# Nanobody variants against SdhE

The target is the FAD assembly factor SdhE from Rhodobacterales.

Target sequence: MIPGENPVTDTETRRKRLKIRAWRRGIKEMDLILGGYADAELAGMDDDQLALFEAVLGENDHDLYSWVTGQTSAPDRFAPLMAALGRRAAGLGR

Starting nanobody, numbered sequentially along the chain: QVQLVESGGGLVQAGGSLRLSCAASGSISSFFGMGWYRQAPGKQRELVAAIFYHGGILYADSVKGRFTLSRDNAKNTVYLQMNSLKPEDTAVYYCNVYYSGPYWGQGTQVTVSS

Computed backbone of the complex, before any changes:
Amino acid sequence: MIPGENPVTDTETRRKRLKIRAWRRGIKEMDLILGGYADAELAGMDDDQLALFEAVLGENDHDLYSWVTGQTSAPDRFAPLMAALGRRAAGLGR
Amino acid sequence: QVQLVESGGGLVQAGGSLRLSCAASGSISSFFGMGWYRQAPGKQRELVAAIFYHGGILYADSVKGRFTLSRDNAKNTVYLQMNSLKPEDTAVYYCNVYYSGPYWGQGTQVTVSS
């Protein structure tokens, strides 16, 4: 292992960066949906799940809101994650 | 049940303005988000603008700077002020409320002629 390059350390750094991105949406409700999901689930994500979550965080919030709440259809690759985020969004409505 | 009453659609020349209104009624005591979607023929329904419980607002990129969403909390009503209208804004506009799940209005036609 090269000094400063540790697979576990790199993954932990990646999770920390994704958590920051999830919480820095600029709209409280989007913070709660994405950031709350990150707080609950990031630690348990494997590399494929982290890559998918990262792709989702790269989308515009106006698209994410409409997909997550089921108001428009998400791209197929995002559908399982949108369902999970949608359950979180529904809980915030009450 | 949430009922949504839309008004304000119609025909307008390019560069003109329209104001859409949507009143939410029924037994809703609060809502997560409220706003407008639109659907042009042959296209997927898209978000135009949404205002959230805590006052944050999201706009589609295509309408930023031209459309303004506002809310009268006392009446559970949102307004969409549409300025500098373009032919590509032609669509059916749907009022929408999210409260545990989505609720939709019947839609109002907006047609922008050149």

All structures and effects here are computed, not measured, with each outcome drawn from a comparison of predicted interfaces.

## p.Asn96Leu + p.Pro102Tyr

In the nanobody's CDR3 loop, Asn96 hydrogen-bonds to target Gln71, and Pro102 rests against the same residue. What happens to binding if we go with leucine and tyrosine, respectively?

Prediction: It gets much weaker. No reliable bound arrangement emerges. Leucine cannot make the side-chain hydrogen bond and tyrosine is much bulkier than proline, so either could be responsible. The starting sequence remains the working design.

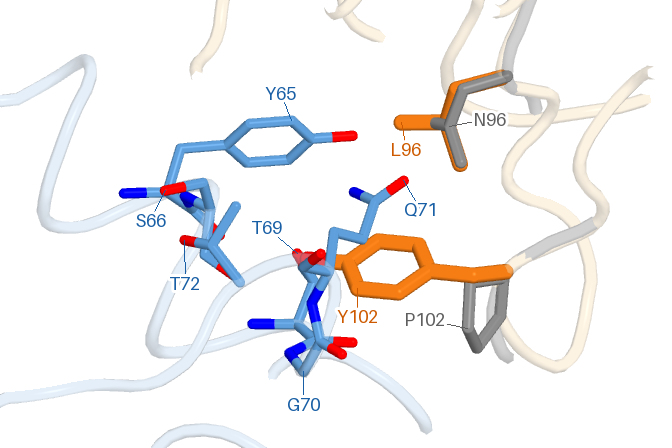
p.Asn96Leu + p.Pro102Tyr overlaid on the earlier pose near target Thr69 and Gln71, with old side chains gray, new ones orange and target residues blue. Dashes in these pictures mark polar contacts in a single prediction; only those that persist from model to model count as bonds in the text.

## p.Leu58Lys + p.Tyr99Glu

Binder Leu58, in CDR2, lies against target Ile27 and Asp61, while Tyr99, in CDR3, grazes target Gly93 and Arg94. Is binding impaired by lysine at 58 and glutamate at 99?

Prediction: Yes, severely. The complex cannot be modelled with confidence, although each new charge might seem to have an opposite partner nearby. Losing leucine's hydrophobic contact is one possible cause.

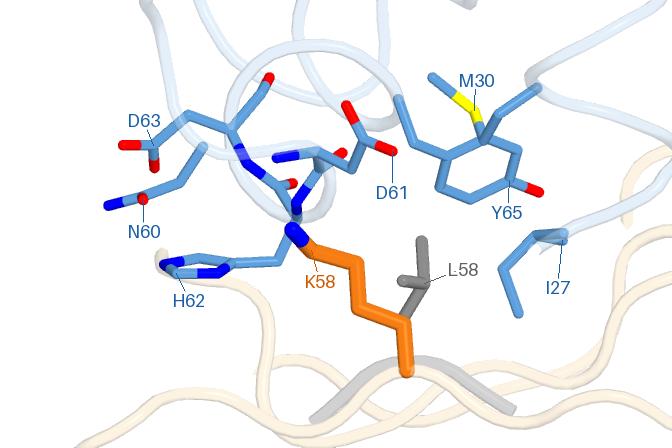
p.Leu58Lys overlaid on the earlier pose, near target Ile27, Met30 and Asp61.

## p.His54Ser

Binder His54, in CDR2, touches target Lys28 and Glu29, hydrogen-bonding to Glu29 through both backbone and side chain. What does serine here do to affinity?

Prediction: It raises it. Ser54 keeps both hydrogen bonds and the Lys28 contact, giving up only the packing against Glu29, and binder Leu58 gains contact with target Tyr65. A small hydroxyl side chain may satisfy the glutamate while letting the loop settle closer. This variant becomes the working design.

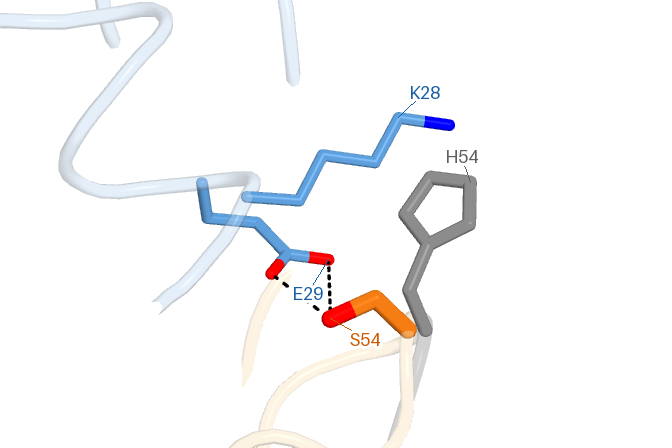
p.His54Ser beside target Lys28 and Glu29.

## p.Asn96Tyr

Binder Asn96 still holds its hydrogen bond to target Gln71. How does binding respond if we put tyrosine there?

Prediction: It weakens sharply. Tyr96 packs against and hydrogen-bonds to target Tyr65, abandoning Gln71. Binder Ala50 loses contact with Tyr65, and binder Tyr37 trades its packing on target Ser66 and Thr72 for a hydrogen bond to Ser66. The large ring seems to make its contacts at its neighbours' expense.

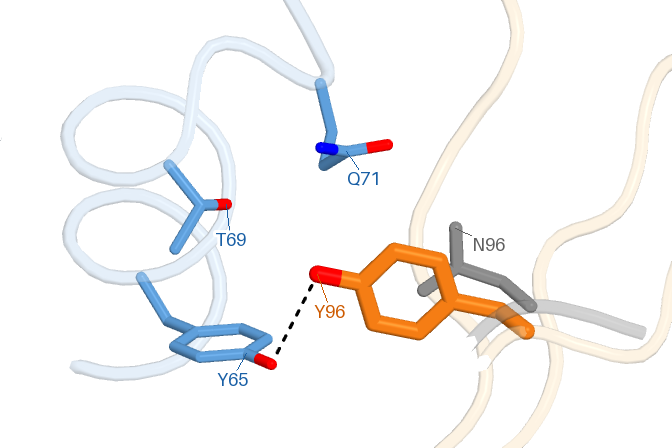
p.Asn96Tyr with target Tyr65, Thr69 and Gln71.

## p.Ser30Gly + p.Leu58Tyr

Binder Ser30, in CDR1, has no lasting contact, whereas Leu58 now nestles among target Ile27, Met30, Asp61, His62 and Tyr65. Does binding suffer with glycine at 30 and tyrosine at 58?

Prediction: Yes, greatly, and no dependable pose is found. Tyrosine may be too large for such an enclosed site, though glycine could also loosen CDR1.

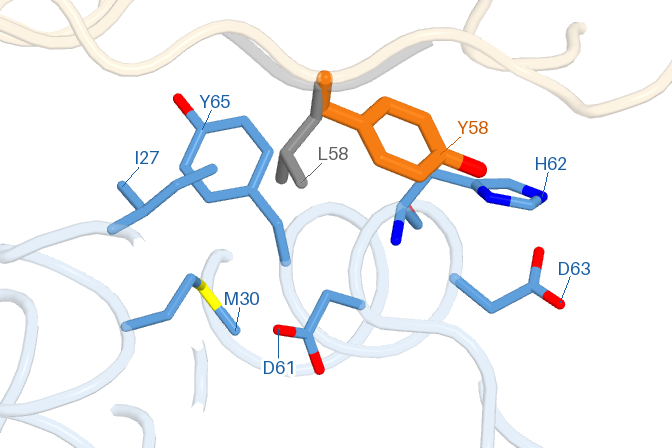
p.Leu58Tyr overlaid on the earlier pose, among target Ile27, Met30, Asp61, His62 and Tyr65.

## p.Phe52Arg

Binder Phe52, in CDR2, sits against target Ile27, Glu29 and Tyr65. What is the effect of arginine on affinity?

Prediction: It lowers it steeply, leaving the docking uncertain. Despite the nearby glutamate, this site probably needs a nonpolar group against Ile27 and Tyr65, where burying a charge would be costly.

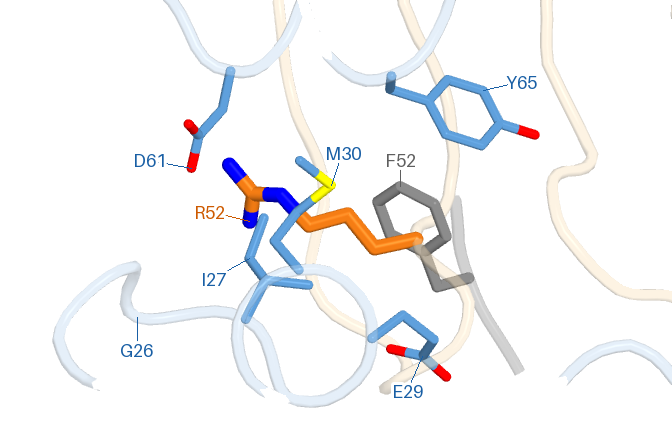
p.Phe52Arg overlaid on the earlier pose, near target Ile27, Glu29 and Tyr65.

## p.Tyr53Phe + p.Asn96Met

Binder Tyr53, in CDR2, hydrogen-bonds to target Glu29 through its backbone, and Asn96 bonds to target Gln71. What happens to binding with phenylalanine at 53 and methionine at 96?

Prediction: It becomes far weaker, with no trustworthy pose. Phenylalanine could still make a backbone bond, while methionine lacks asparagine's amide. That makes position 96 the likelier cause, though the pair cannot prove it.

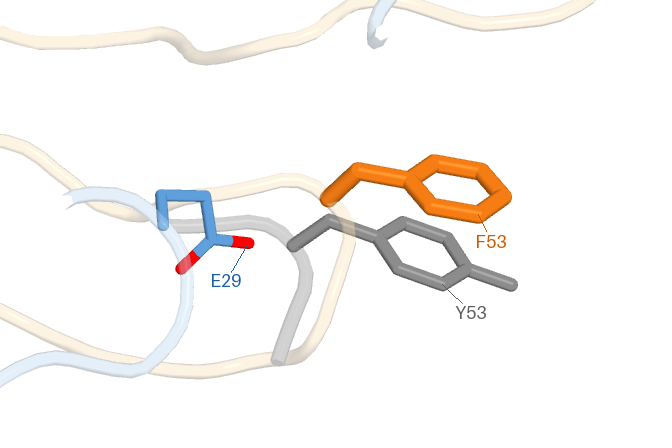
p.Tyr53Phe beside target Glu29.

## p.Phe52Tyr + p.Tyr99Arg

Binder Phe52 contacts target Ile27, Glu29 and Tyr65, and Tyr99 now leans on target Arg94. Is binding impaired by tyrosine at 52 and arginine at 99?

Prediction: Yes, heavily. The nanobody has no convincing placement. One mutation adds a hydroxyl to a largely nonpolar contact and the other puts a positive charge near Arg94; this variant cannot separate them.

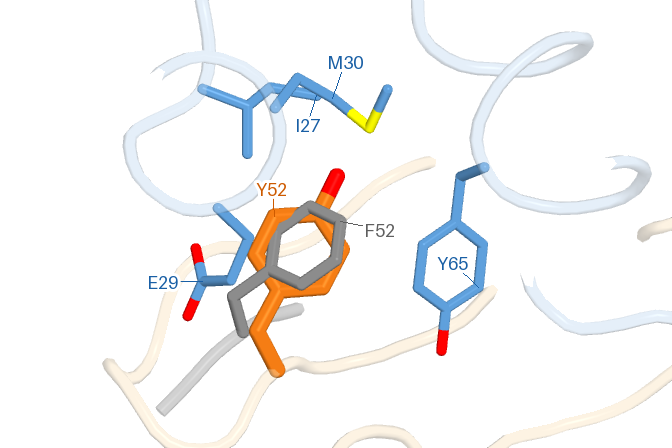
p.Phe52Tyr with target Ile27, Glu29, Met30 and Tyr65.

## p.Phe52Leu + p.Tyr99Phe

The same binder residues, Phe52 by target Ile27, Glu29 and Tyr65 and Tyr99 by target Arg94, become leucine and phenylalanine. What does this do to affinity?

Prediction: It leaves it about the same. Leu52 keeps all three partners, suggesting that a nonpolar side chain can serve without being aromatic. Phe99 only brushes target Gly93, and binder Phe32 gains contact with target Thr69. Neither mutation is carried forward.

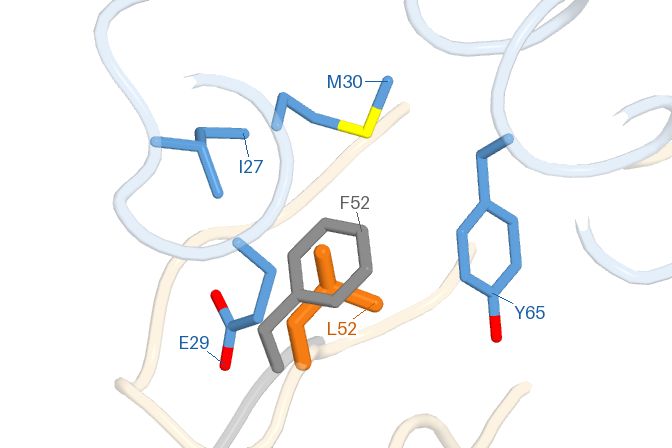
p.Phe52Leu with target Ile27, Glu29, Met30 and Tyr65.

## p.Ser54Tyr + p.Tyr59Ser

Binder Ser54 touches target Lys28 and bonds twice to Glu29, while Tyr59, in CDR2, makes a backbone hydrogen bond to target His62. What happens to binding if we go with tyrosine at 54 and serine at 59?

Prediction: It gets weaker. Tyr54 packs on Lys28 and Glu29 but keeps only the backbone bond, and Ser59 scarcely reaches His62. Binder Ala50 loses target Tyr65, although Tyr37 gains a bond to target Ser66 and Tyr98 gains contact with target Ala89. The missing bonds to Glu29 and His62 are both plausible causes.

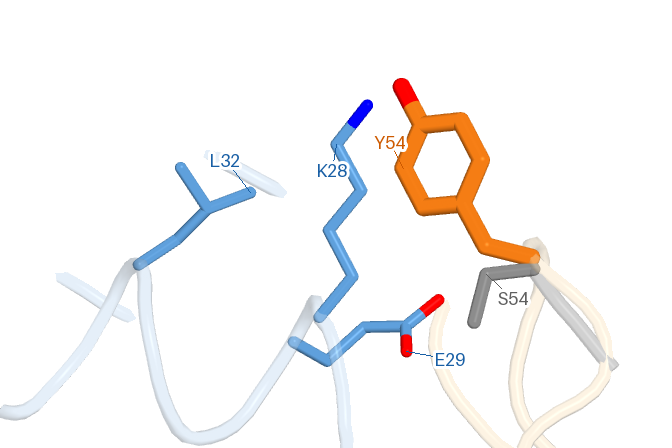
p.Ser54Tyr near target Lys28, Glu29 and Leu32.

## p.Ser30Glu

Binder Ser30 has no regular partner on the target. Is binding harmed by glutamate here?

Prediction: No, it is preserved. Glu30 makes only glancing contact with target Arg94, probably too peripheral for the opposite charges to matter. The working design keeps serine.

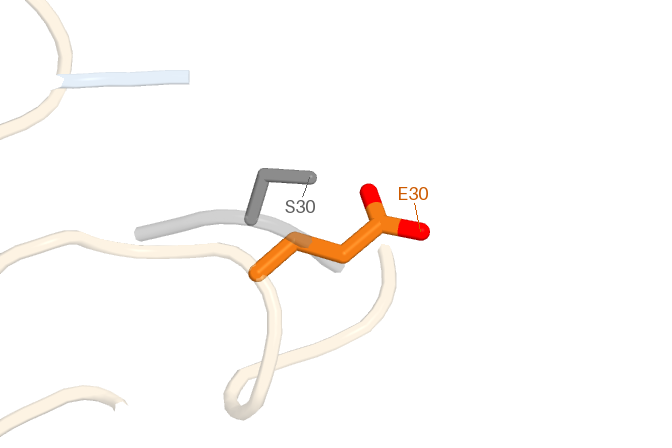
p.Ser30Glu, with no target residue close enough to be drawn.

## p.Phe52Tyr + p.Asn96Lys

Binder Phe52 lies against target Ile27, Glu29 and Tyr65, and Asn96 bonds to target Gln71. What do tyrosine at 52 and lysine at 96 do to affinity?

Prediction: They reduce it drastically, and no credible pose results. Either the added hydroxyl or the long, charged lysine could disturb the interface. Each position has already figured in large losses, so neither can be singled out.

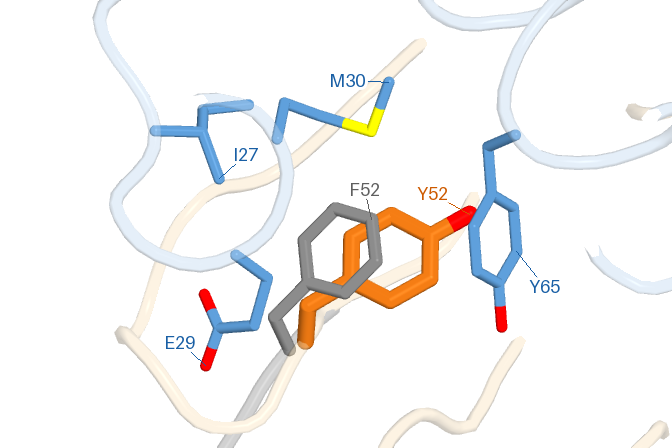
p.Phe52Tyr overlaid on the earlier pose, near target Ile27, Glu29, Met30 and Tyr65.

## p.Tyr59Thr

The backbone of binder Tyr59 hydrogen-bonds to target His62. What becomes of binding with threonine in its place?

Prediction: Nothing much; it is roughly unchanged. Thr59 just skims His62, and binder Ala50 loses contact with target Tyr65. Both changes also occurred with p.Ser54Tyr + p.Tyr59Ser, which points to position 54 for that loss, though threonine is not serine. Tyr59 stays.

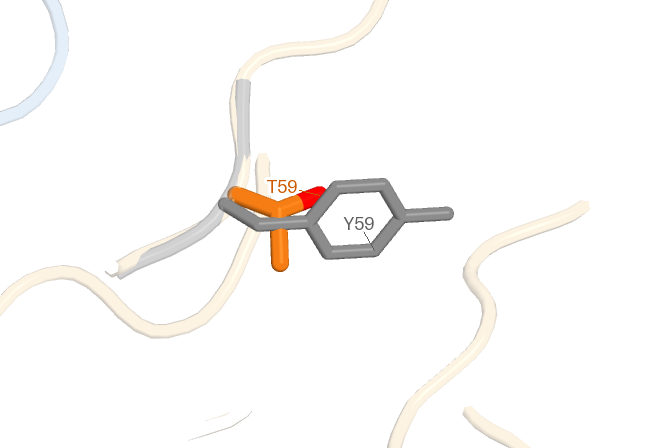
p.Tyr59Thr, with no target residue near enough to be shown.

## p.Phe32Glu + p.Gly56Leu

Binder Phe32, in CDR1, packs against target Glu29, Ile33, Tyr65 and Leu92, while Gly56, in CDR2, lightly touches target Ile27. Is binding impaired by glutamate at 32 and leucine at 56?

Prediction: Yes, badly, with no well-defined complex. Glutamate puts a negative charge into a mostly hydrophobic patch beside Glu29. Leucine may also strain a turn that relies on glycine's flexibility.

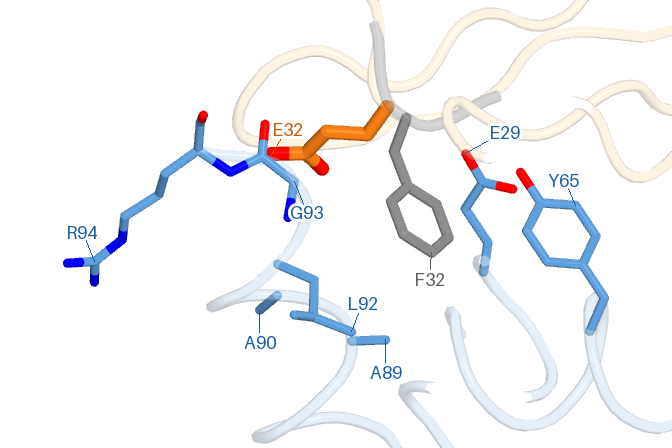
p.Phe32Glu overlaid on the earlier pose, near target Glu29, Tyr65 and Leu92.

## p.Ile57Pro + p.Leu58Ile

In the binder's CDR2, Ile57 grazes target Ile27, and Leu58 contacts target Ile27, Met30, Asp61, His62 and Tyr65. How do proline at 57 and isoleucine at 58 affect affinity?

Prediction: It falls a long way, and the binding mode is unresolved. Proline removes a backbone hydrogen-bond donor and may distort the strand, while isoleucine branches closer to the backbone than leucine and may fit poorly.

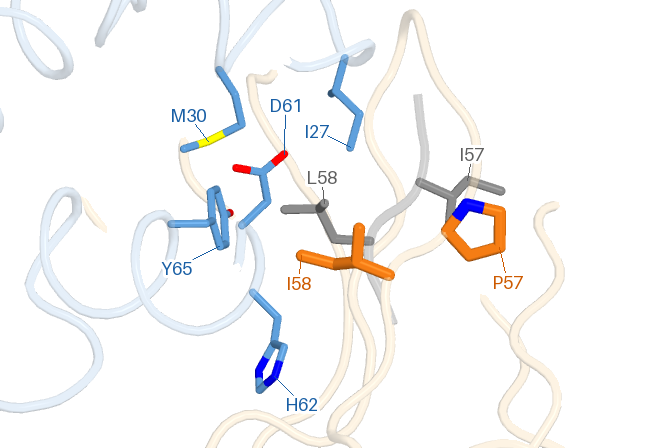
p.Ile57Pro + p.Leu58Ile with target Ile27, Met30, Asp61, His62 and Tyr65.

## p.Tyr99Glu

Binder Tyr99 rests on target Arg94. What happens to binding if we go with glutamate alone?

Prediction: It stays about level. Glu99 has only a faint contact with target Gly93 and forms no salt bridge to Arg94. This tolerance suggests that lysine drove the loss with p.Leu58Lys + p.Tyr99Glu, although that variant still had His54. The working design retains Tyr99.

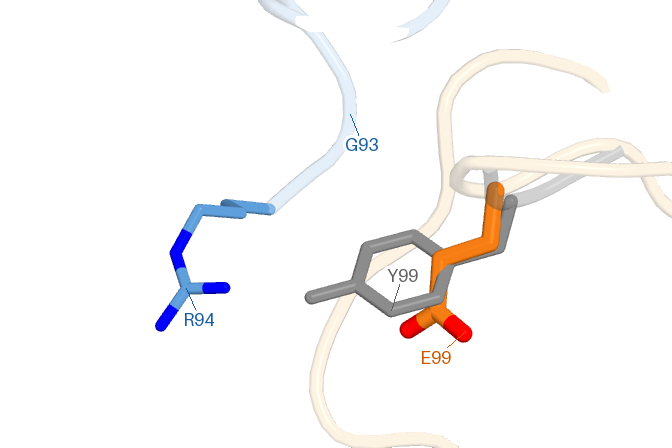
p.Tyr99Glu near target Gly93 and Arg94.

## p.Gly33His

Binder Gly33, in CDR1, is only just in contact with target Tyr65. Does histidine here impair binding?

Prediction: Yes, by a wide margin. His33 packs on and hydrogen-bonds to Tyr65, and binder Tyr37 gains a bond to target Ser66. However, binder Ala50 loses Tyr65 and Pro102 loses target Gln71. As with p.Asn96Tyr, extra bulk beside Tyr65 appears to disrupt the surrounding fit.

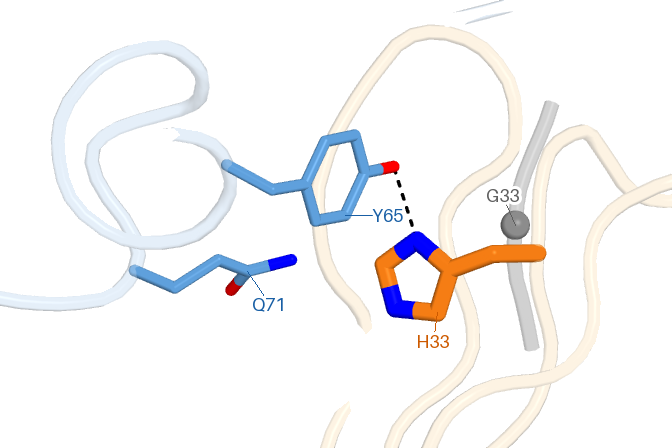
p.Gly33His with target Tyr65 and Gln71.

## p.Tyr53Leu + p.Ser100Gly

Binder Tyr53 bonds to target Glu29 through its backbone, and Ser100, in CDR3, brushes target Ala90 and Arg94. What do leucine at 53 and glycine at 100 do to affinity?

Prediction: They raise it. Leu53 keeps the backbone bond, Gly100 lightly touches target Ala90, Gly93 and Arg94, and binder Tyr98 gains packing against target Ala89 and Ala90. Glycine may let CDR3 settle against that helix, but neither mutation is tested alone. Both join Ser54 in the working design.

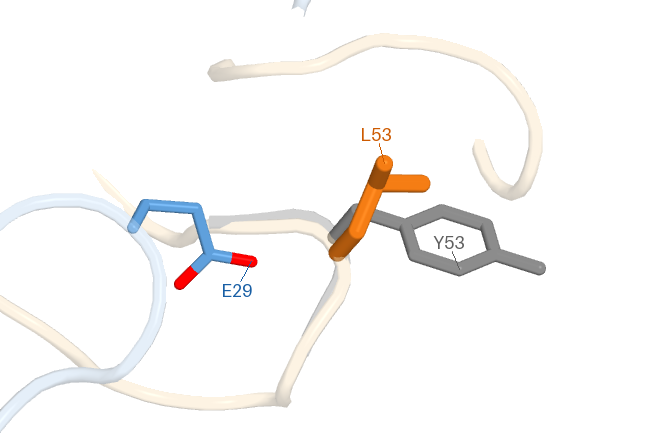
p.Tyr53Leu beside target Glu29.

## p.Phe52Tyr

In the updated working design, binder Phe52 still meets target Ile27, Glu29 and Tyr65. What happens to binding with tyrosine as the only change?

Prediction: It becomes much weaker, with no reliable pose. One added hydroxyl is enough, probably because the site has neither room nor a partner for it. This mutation could also account for the losses in both earlier pairs containing it.

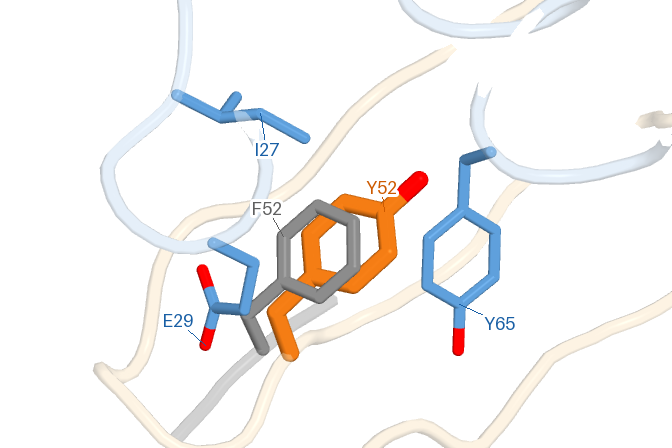
p.Phe52Tyr with target Ile27, Glu29 and Tyr65.

## The resulting design

The best design carries p.Tyr53Leu + p.His54Ser + p.Ser100Gly. Its interface is modelled with confidence, and it is predicted to bind far better than the starting nanobody.

Final sequence: QVQLVESGGGLVQAGGSLRLSCAASGSISSFFGMGWYRQAPGKQRELVAAIFLSGGILYADSVKGRFTLSRDNAKNTVYLQMNSLKPEDTAVYYCNVYYGGPYWGQGTQVTVSS

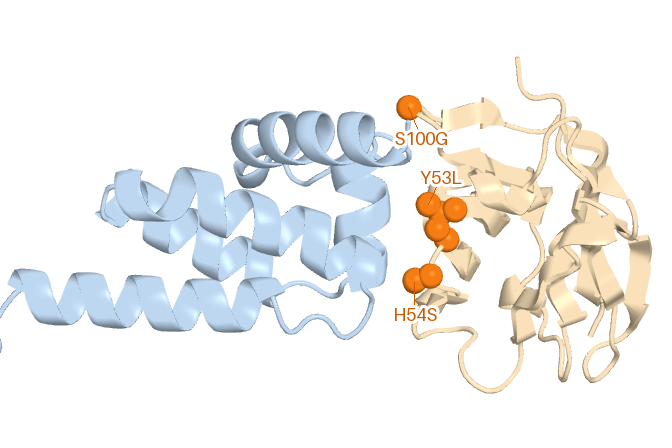
The whole final complex, with the target pale blue, the binder pale orange and the side chains that differ from the start as orange spheres.

## What SdhE wants from a binder

The predictions favor nonpolar side chains around target Ile27 and Tyr65. Binder position 52 accepts phenylalanine or leucine, but not tyrosine or arginine. Leu58 and Phe32, which also reaches target Ile33 and Leu92, are best kept, although their replacements are tested only in pairs.

At target Glu29, the predictions favor backbone hydrogen bonds from binder positions 53 and 54, plus a small hydrogen-bonding side chain at 54. At target Gln71 they favor the compact amide of Asn96, since every variant replacing it fares far worse. Binder Tyr37, Pro102 and Trp104 also contact Gln71, while Tyr98 lies against target Thr69, Ala89 and Ala90. Leu53 and Gly100 are favored as a pair.

Binder positions 30, 59 and 99 tolerate some change without predicted gain. The things to avoid are bulk at 33 or 96, where new contacts with target Tyr65 displace existing ones, and charges placed in the hydrophobic contacts merely because an opposite charge lies nearby.